# Mutating a nanobody against a prophage regulatory protein

The target is a prophage regulatory protein from Alphaproteobacteria.

Target sequence: MQILMKTPDVCAATGMKRPTLYEHMAKGLFPRPIKLGPKLATWPQAEVARMNAARIAGKDEEEIKALVVALTSERKNCV

Starting nanobody, numbered sequentially along the chain: QVQLVETGGGLVQAGGSLRLSCAASGRAFDLLIMAWFRQAPGTEREFVALIDSGGGTHYADSVKGRFVISRDNDKNMAYLQMNSLKSEDTAIYYCGADPFGGDYEKYSPSNIDYWGQGTQVTVSS

Here is the predicted structure of the unmutated complex.
């Protein structure tokens, strides 16, 4: 079952504060959110876990960018 | 890091109009919720208007029908068109940016991660 995490949960899970999370999204180093409403950003828990795992494994910047593209593309396969 | 610079403030007679501009530096402007707040002397900073990343707008009741917020993502700009100005609109107007949003019943200064330095608007009677 896929849980959609709000910003505070993502920050807690990744160790990033809000400005850092925003900068990573802007650089393609973290997936952009799924907006559930005009003022509500969320992320699939599995994507956050995959990003953490890649960082733990020591993936370089280009590998992280490629993972972000892949995760975003995989969203179309849910349901 | 986002830097915000407001322009377009000044002195105007009641019933007049002003257009405020907010230039944003940095990447991914399209992710930001852009908002205008204002602060009169001796008061707290109060919400005026916001425009979300998809172009949806929301206004404080005191400005509905008189103010129009807009954005230009190609130029990294947000705008506040202020019409039918009243003396009660006199304040320092601040541009703010919120990259994430939240489930807010009421939008407040605590929702804003990045602030401009403000521009004075003075409405003479």
């Amino acid at each position: 079952m896929q849980i959609l995490m709000k910003t505070p949960d993502v920050c807690a899970a990744t160790g990033m504060k809000r400005p850092t999370l925003y900068e990573h999204m802007a650089k393609g180093l973290f997936p952009r959110p799924i907006k559930l409403g005009p003022k509500l950003a969320t992320w699939p828990q599995a994507e956050v876990a995959r990003m953490n795992a890649a960082r733990i494994a020591g993936k370089d910047e280009e590998e992280i960018k490629a993972l972000v593209v892949a995760l975003t593309s995989e969203r179309k396969n849910c349901v | 890091q986002v830097q915000l610079v407001e322009t377009g403030g000044g002195l105007v007679q009641a019933g007049g109009s002003l257009r405020l501009s907010c230039a944003a530096s940095g990447r991914a402007f399209d992710l930001l919720i852009m908002a205008w707040f204002r602060q009169a002397p001796g008061t707290e900073r109060e919400f005026v208007a916001l425009i979300d990343s998809g172009g949806g707008t929301h206004y404080a009741d005191s400005v509905k029908g008189r103010f129009v917020i807009s954005r230009d993502n190609d130029k990294n700009m947000a705008y506040l068109q202020m019409n039918s100005l009243k003396s009660e609109d006199t304040a320092i107007y601040y541009c703010g940016a919120d990259p994430f949003g939240g489930d807010y019943e009421k939008y407040s200064p605590s929702n804003i991660d990045y602030w401009g330095q403000g521009t004075q608007v003075t409405v003479s009677s």

All structures and binding outcomes here are computational predictions, and none comes from an assay.

## Mutant 1: Gly102Ala

Binder Gly102, in CDR3, made a backbone-to-backbone hydrogen bond with target Lys39. The predicted affinity for Gly102Ala was essentially unaltered, so the starting design remained the running best. Alanine kept the bond, and its methyl group apparently fitted without adding anything useful.

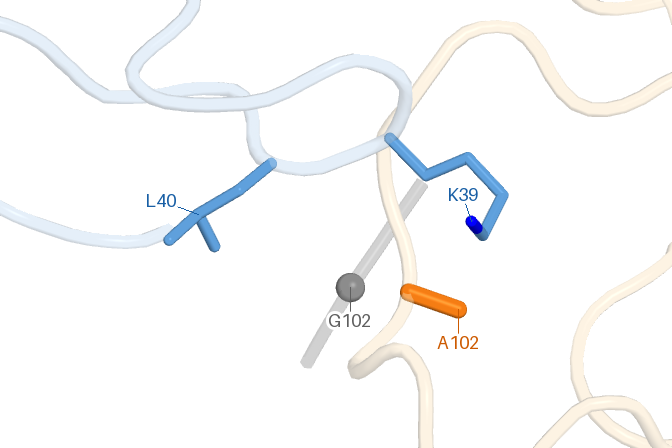
Gly102Ala beside target Lys39 and Leu40, with the old side chain gray, the new one orange and target residues blue. Each close-up shows one of several predicted models, with close polar atoms joined by dashes; a bond that most other predictions lack is treated as absent in the text.

## Mutant 2: Asp30Tyr, Asp52Gln, Tyr104Asn

Binder Asp30 (CDR1) formed a salt bridge with target Arg32, Asp52 (CDR2) rested against target Pro38, and Tyr104 (CDR3) grazed target Lys39. With these mutations, the binder was predicted to bind less strongly, and they were dropped. It could not be placed reliably on the target. Losing the salt bridge is a plausible cause, but any of the three could be responsible.

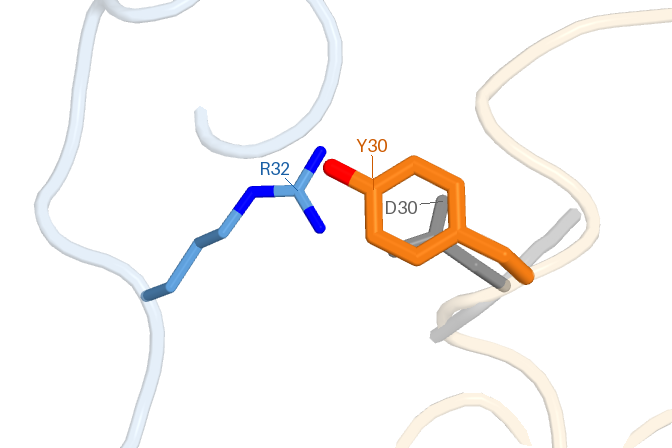
Asp30Tyr near target Arg32, with the mutant overlaid on the earlier pose.

## Mutant 3: Phe29Ile, Gly101Ile

Binder Phe29 (CDR1) and Gly101 (CDR3) only brushed target Tyr22 and Lys39, respectively. This mutant was expected to fall short of the running best and was discarded. Its placement was uncertain, and the faint original contacts explain little. Perhaps Phe29 supported its loop, or branched isoleucine could not adopt glycine's backbone shape.

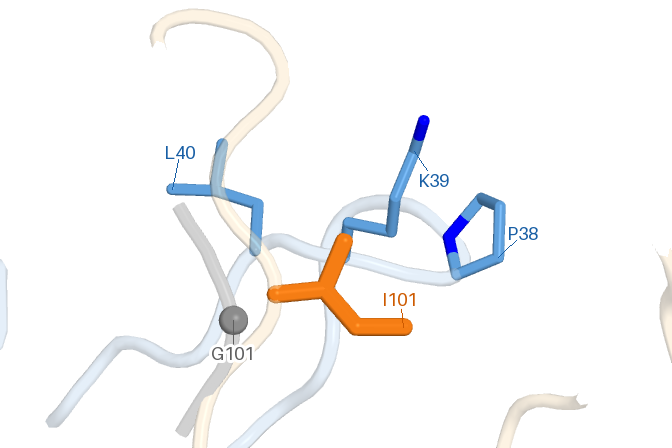
Gly101Ile near target Pro38, Lys39 and Leu40, superimposed on the earlier pose.

## Mutant 4: Leu31Lys, Tyr104Ile

In CDR1, binder Leu31 lay against target Tyr22, Met25 and Arg32, while Tyr104 had just its light contact with target Lys39. Following these mutations, the modelled complex showed impaired binding, and neither was kept. No dependable arrangement emerged. A positive lysine beside target Arg32 could be unfavorable, although the loss of Tyr104 may also have mattered.

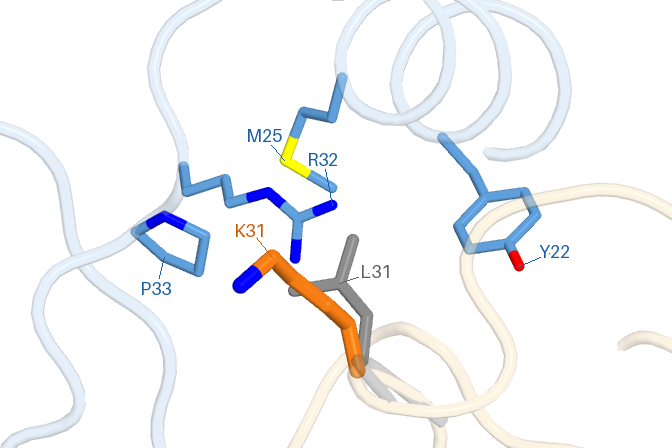
Leu31Lys laid onto the earlier pose, near target Tyr22, Met25, Arg32 and Pro33.

## Mutant 5: Ala28Pro, Leu32Phe

Both CDR1 residues touched target Tyr22, and binder Ala28 also hydrogen-bonded to it through the backbone and contacted target Ala26. From what the model said, the pair likely diminished binding, so it was set aside. The binding geometry was unresolved. Proline might have distorted the loop, or phenylalanine might have crowded the target tyrosine.

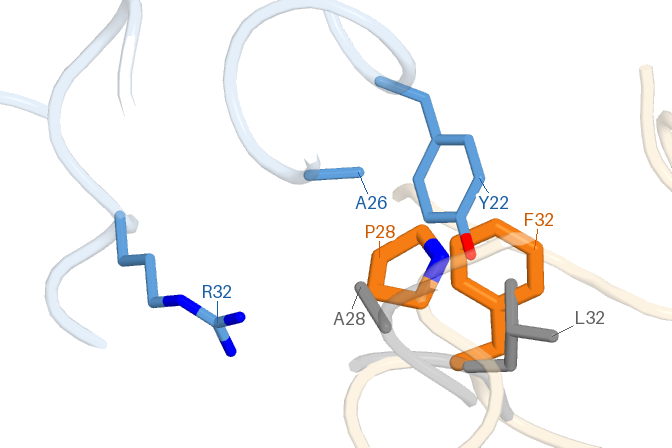
Ala28Pro and Leu32Phe on the earlier pose, near target Tyr22, Ala26 and Arg32.

## Mutant 6: Phe100Trp

Binder Phe100, in CDR3, nestled among target Thr7, Arg18, Leu21, Tyr22, Met25 and Trp43, with a backbone hydrogen bond to target Ala41. In simulations, Phe100Trp was predicted to bind less favorably than the running best, and it was not retained. The mutant had no trustworthy placement, but tryptophan was probably too bulky for this largely hydrophobic pocket.

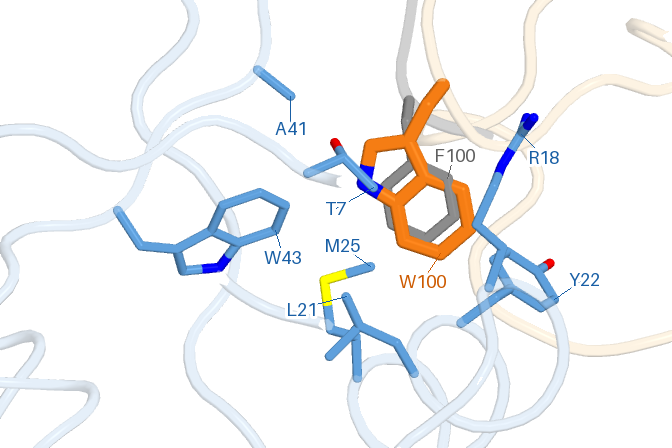
Phe100Trp among target Thr7, Arg18, Leu21, Tyr22, Met25, Ala41 and Trp43.

## Mutant 7: Arg27Asn, Phe100Leu

Binder Arg27 (CDR1) made a backbone hydrogen bond to target Tyr22 and sat against the similarly charged target Lys27. Phe100 filled the pocket just described. Predicted affinity improved, making this the running best.

Asn27 hydrogen-bonded to the backbone of target Ala26, and Leu100 touched target Thr7, Leu21, Met25 and Trp43. Binder Ser53 also gained a hydrogen bond to the backbone of target Pro38. Less charge repulsion, an easier pocket fit, or both could explain the gain.

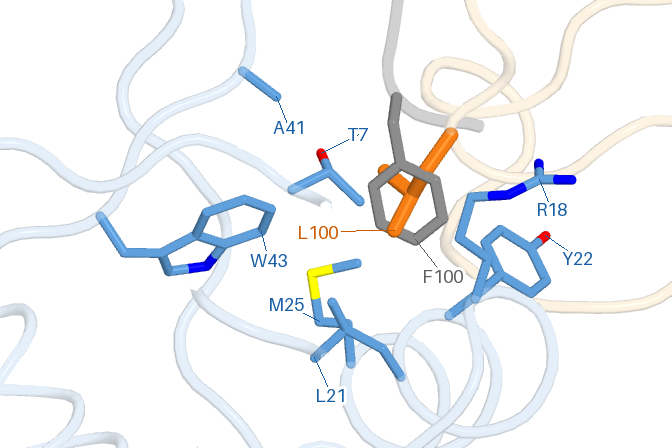
Phe100Leu in the pocket around target Thr7, Leu21, Met25 and Trp43.

## Mutant 8: Ala28Leu, Ser53Trp, Pro99Phe

Binder Ala28 touched target Tyr22 and Ala26, and Ser53 (CDR2) had its bond to target Pro38. Pro99 (CDR3) contacted target Pro19 and Tyr22, with a backbone hydrogen bond to Arg18. With these mutations, the binder was predicted to bind far more strongly and became the running best.

Trp53 spread across target Lys35, Pro38, Lys39, Leu40 and Ala41. Leu28 reached target Met25, while Phe99 lay against target Leu21, Tyr22 and Met25. Binder Asp30 added a salt bridge to target Lys35, although Leu31 and Leu32 lost their contacts with target Tyr22. The larger side chains probably buried more nonpolar surface, but their contributions could not be separated here.

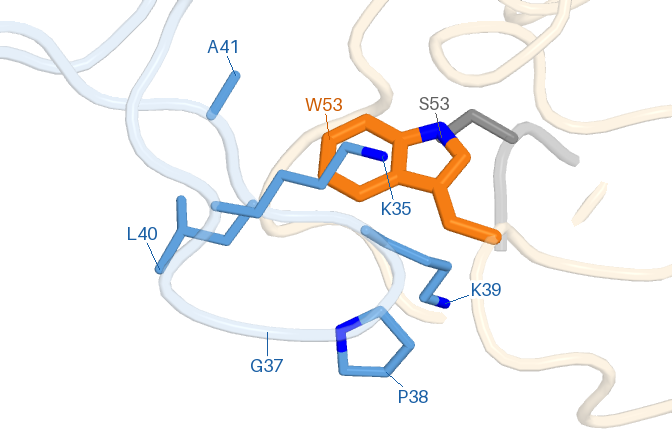
Ser53Trp beside target Lys35 and the stretch from Gly37 to Ala41.

## Mutant 9: Asp30Glu, Leu31Phe, Asp113Gly

Binder Asp30 paired with target Arg32 and Lys35, Leu31 touched target Arg32 and Pro33, and Asp113 (CDR3) formed a salt bridge with target Arg18. This mutant was expected to fall far short of the running best and was discarded. Its position on the target was uncertain. Glycine removed a complementary charge, and the two larger CDR1 residues may have fitted poorly.

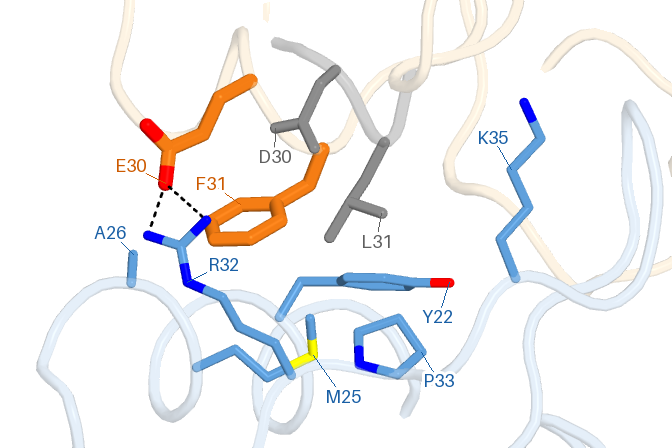
Leu31Phe and Asp30Glu near target Met25, Arg32, Pro33 and Lys35.

## Mutant 10: Leu50Tyr, Gly54Asp

In CDR2, binder Leu50 made no consistent target contact, and Gly54 skimmed target Pro38. Following these mutations, the modelled complex showed improved binding, and both were carried forward.

Tyr50 reached target Lys39, which also gained a hydrogen bond from the backbone of binder Tyr104. Asp54 only grazed target Gly37 and Pro38. An aromatic ring suits lysine's long aliphatic stem, making Tyr50 the likelier contributor, though it was not tested alone.

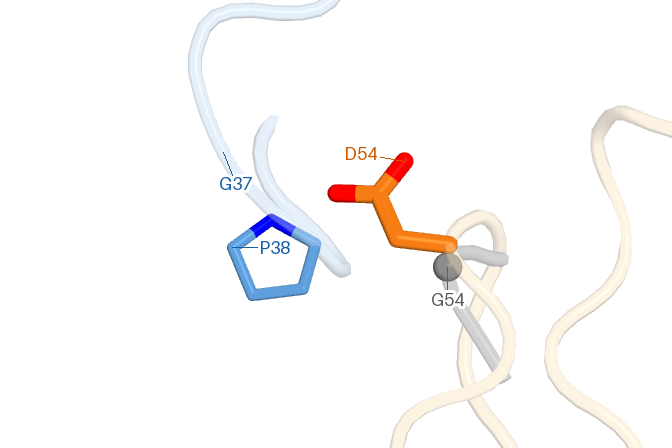
Gly54Asp next to target Gly37 and Pro38.

## Mutant 11: Leu31Tyr, Asp98Glu

Binder Leu31 sat against target Arg32 and Pro33, and Asp98 (CDR3) formed a salt bridge with target Arg18. According to the model, these mutations likely diminished binding greatly, so neither was kept.

Tyr31 added contact with target Lys35, but binder Asp30 lost its bridge to target Arg32, and Glu98 hardly reached target Arg18. Losing both ion pairs probably outweighed the extra contact, suggesting that length matters as well as charge.

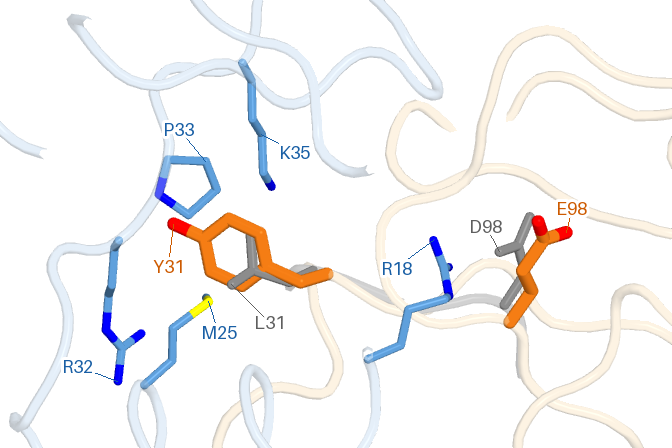
Leu31Tyr and Asp98Glu with target Arg18, Arg32, Pro33 and Lys35.

## Mutant 12: Asp54Trp

Binder Asp54 made only glancing contact with target Gly37 and Pro38. In simulations, Asp54Trp was predicted to bind more favorably, and it became the running best. Tryptophan settled against target Lys35, Gly37 and Pro38. Its broad ring probably covered surface that the short aspartate had left exposed.

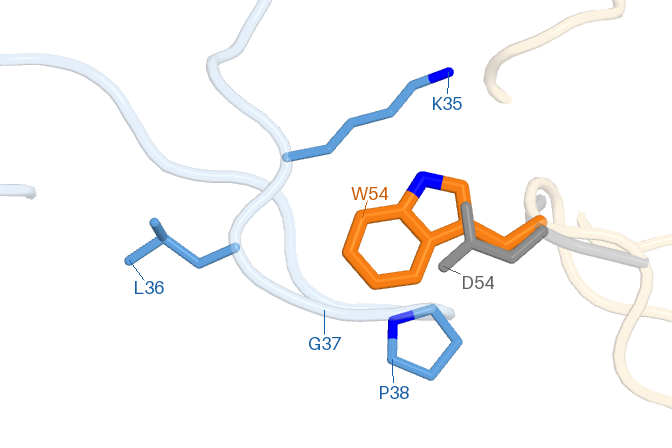
Asp54Trp alongside target Lys35, Leu36, Gly37 and Pro38.

## Mutant 13: Trp53Tyr, Asp103Tyr

Binder Trp53 covered target Lys35 and Pro38 through Ala41, hydrogen-bonding to the backbone of Gly37 and Pro38. Binder Asp103 (CDR3) formed a salt bridge with target Lys6. Predicted affinity was severely compromised, and the running best stood.

Tyr53 no longer engaged target Gly37, Leu40 or Ala41. Tyr103 traded the salt bridge for contact with target Lys39, and binder Gly102 lost its backbone bond to that lysine. Either mutation could have driven the decline.

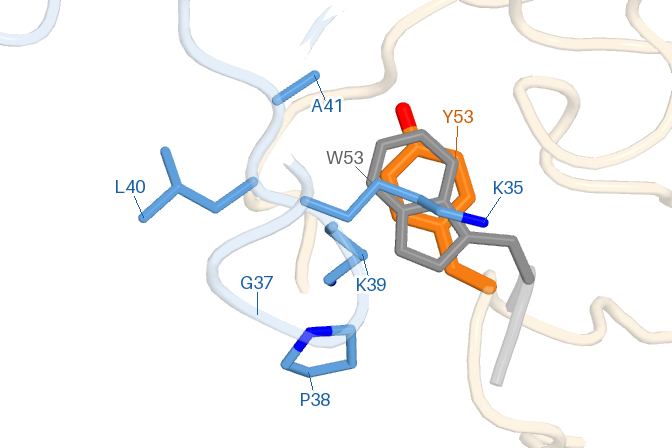
Trp53Tyr with target Lys35 and Gly37 through Ala41.

## Mutant 14: Leu100Phe, Gly102Gln

Binder Leu100 touched target Thr7, Ala41 and Trp43, while Gly102 held its backbone bond to target Lys39. With these mutations, the binder was predicted to bind far less strongly, and both were dropped.

Phe100 regained its broad pocket contacts and Gln102 kept the backbone bond, so the local contacts did not explain the result. Binder Trp53, however, lost its hydrogen bonds to target Gly37 and Pro38, hinting that the added bulk shifted the binder.

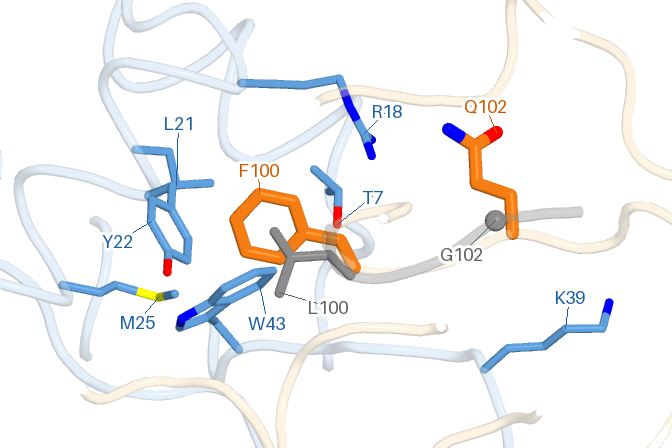
Leu100Phe and Gly102Gln near target Thr7, Tyr22, Met25, Lys39 and Trp43.

## Mutant 15: Leu28Ile, Phe99His

Binder Leu28 contacted target Tyr22, Met25 and Ala26. Binder Phe99 leaned on target Tyr22 and made a backbone hydrogen bond to Arg18. This mutant was expected to fall far below the running best and was not kept.

Ile28 missed target Met25, and His99 touched target Arg18 and Tyr22 but switched its backbone bond to Tyr22. Binder Asp98 lost its salt bridge to target Arg18, and binder Gln1 and Val2 lost their contacts with target Glu23 and Tyr22. Altered branching and a more polar ring may have unsettled the fit along this helix.

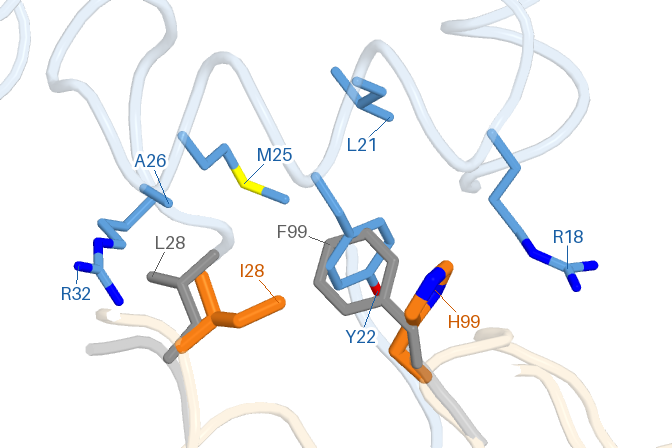
Leu28Ile and Phe99His near target Arg18, Tyr22, Met25 and Ala26.

## Mutant 16: Trp53Thr

Binder Trp53 still lay across target Lys35 and Pro38 through Ala41. Following Trp53Thr, the modelled complex showed greatly impaired binding, and tryptophan was retained.

Threonine kept only a hydrogen bond to the backbone of target Pro38, and binder Asp30 lost its bridge to target Lys35. This single mutation isolated the importance of Trp53, whose large ring probably anchored CDR2.

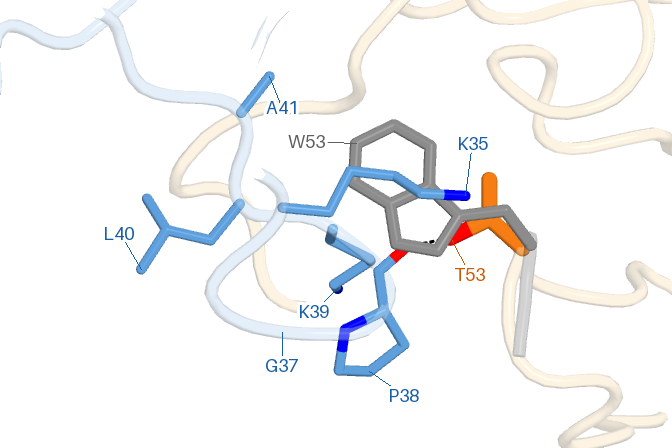
Trp53Thr facing target Lys35 and Gly37 through Ala41.

## The final design and what the target wants

The overall best was mutant 12, carrying Arg27Asn, Ala28Leu, Leu50Tyr, Ser53Trp, Gly54Trp, Pro99Phe and Phe100Leu. It was predicted to bind far better than the starting nanobody, with a confidently modelled interface.

Final sequence: QVQLVETGGGLVQAGGSLRLSCAASGNLFDLLIMAWFRQAPGTEREFVAYIDWWGGTHYADSVKGRFVISRDNDKNMAYLQMNSLKSEDTAIYYCGADFLGGDYEKYSPSNIDYWGQGTQVTVSS

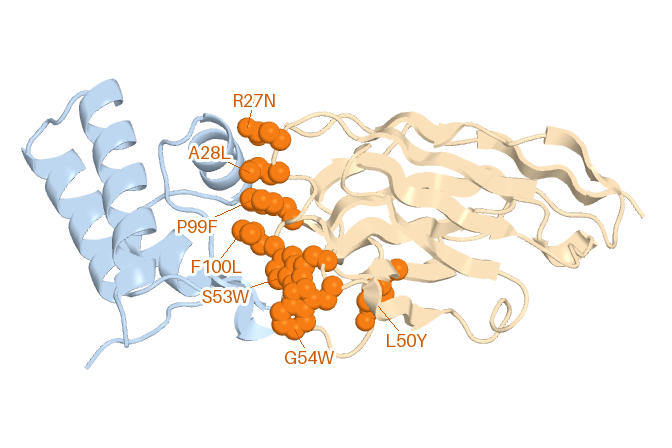
The final complex, with the target pale blue, the binder pale orange and side chains that differ from the start as orange spheres.

The predictions favored large aromatics in CDR2 against the target stretch from Lys35 to Ala41. Single mutations supported tryptophan at binder positions 53 and 54, while Tyr50 was favored as part of a pair. Against the target helix bearing Tyr22, they favored hydrophobic Leu28 and Phe99 with neutral Asn27, and the pocket by target Thr7 and Trp43 appeared to suit Leu100. These last four all arrived in combinations, so their individual value was less certain.

The favored design also met the target's positive charges with aspartates: binder Asp30 with Arg32 and Lys35, Asp98 and Asp113 with Arg18, and Asp103 with Lys6. Binder position 102 bonded through its backbone and tolerated glycine or alanine.

The predictions argued against shrinking Trp53 or putting tryptophan at position 100. On the weaker evidence of combined mutations, they also disfavored replacing those four aspartates, even with glutamate at 30 or 98, and swapping Leu31 for lysine or an aromatic.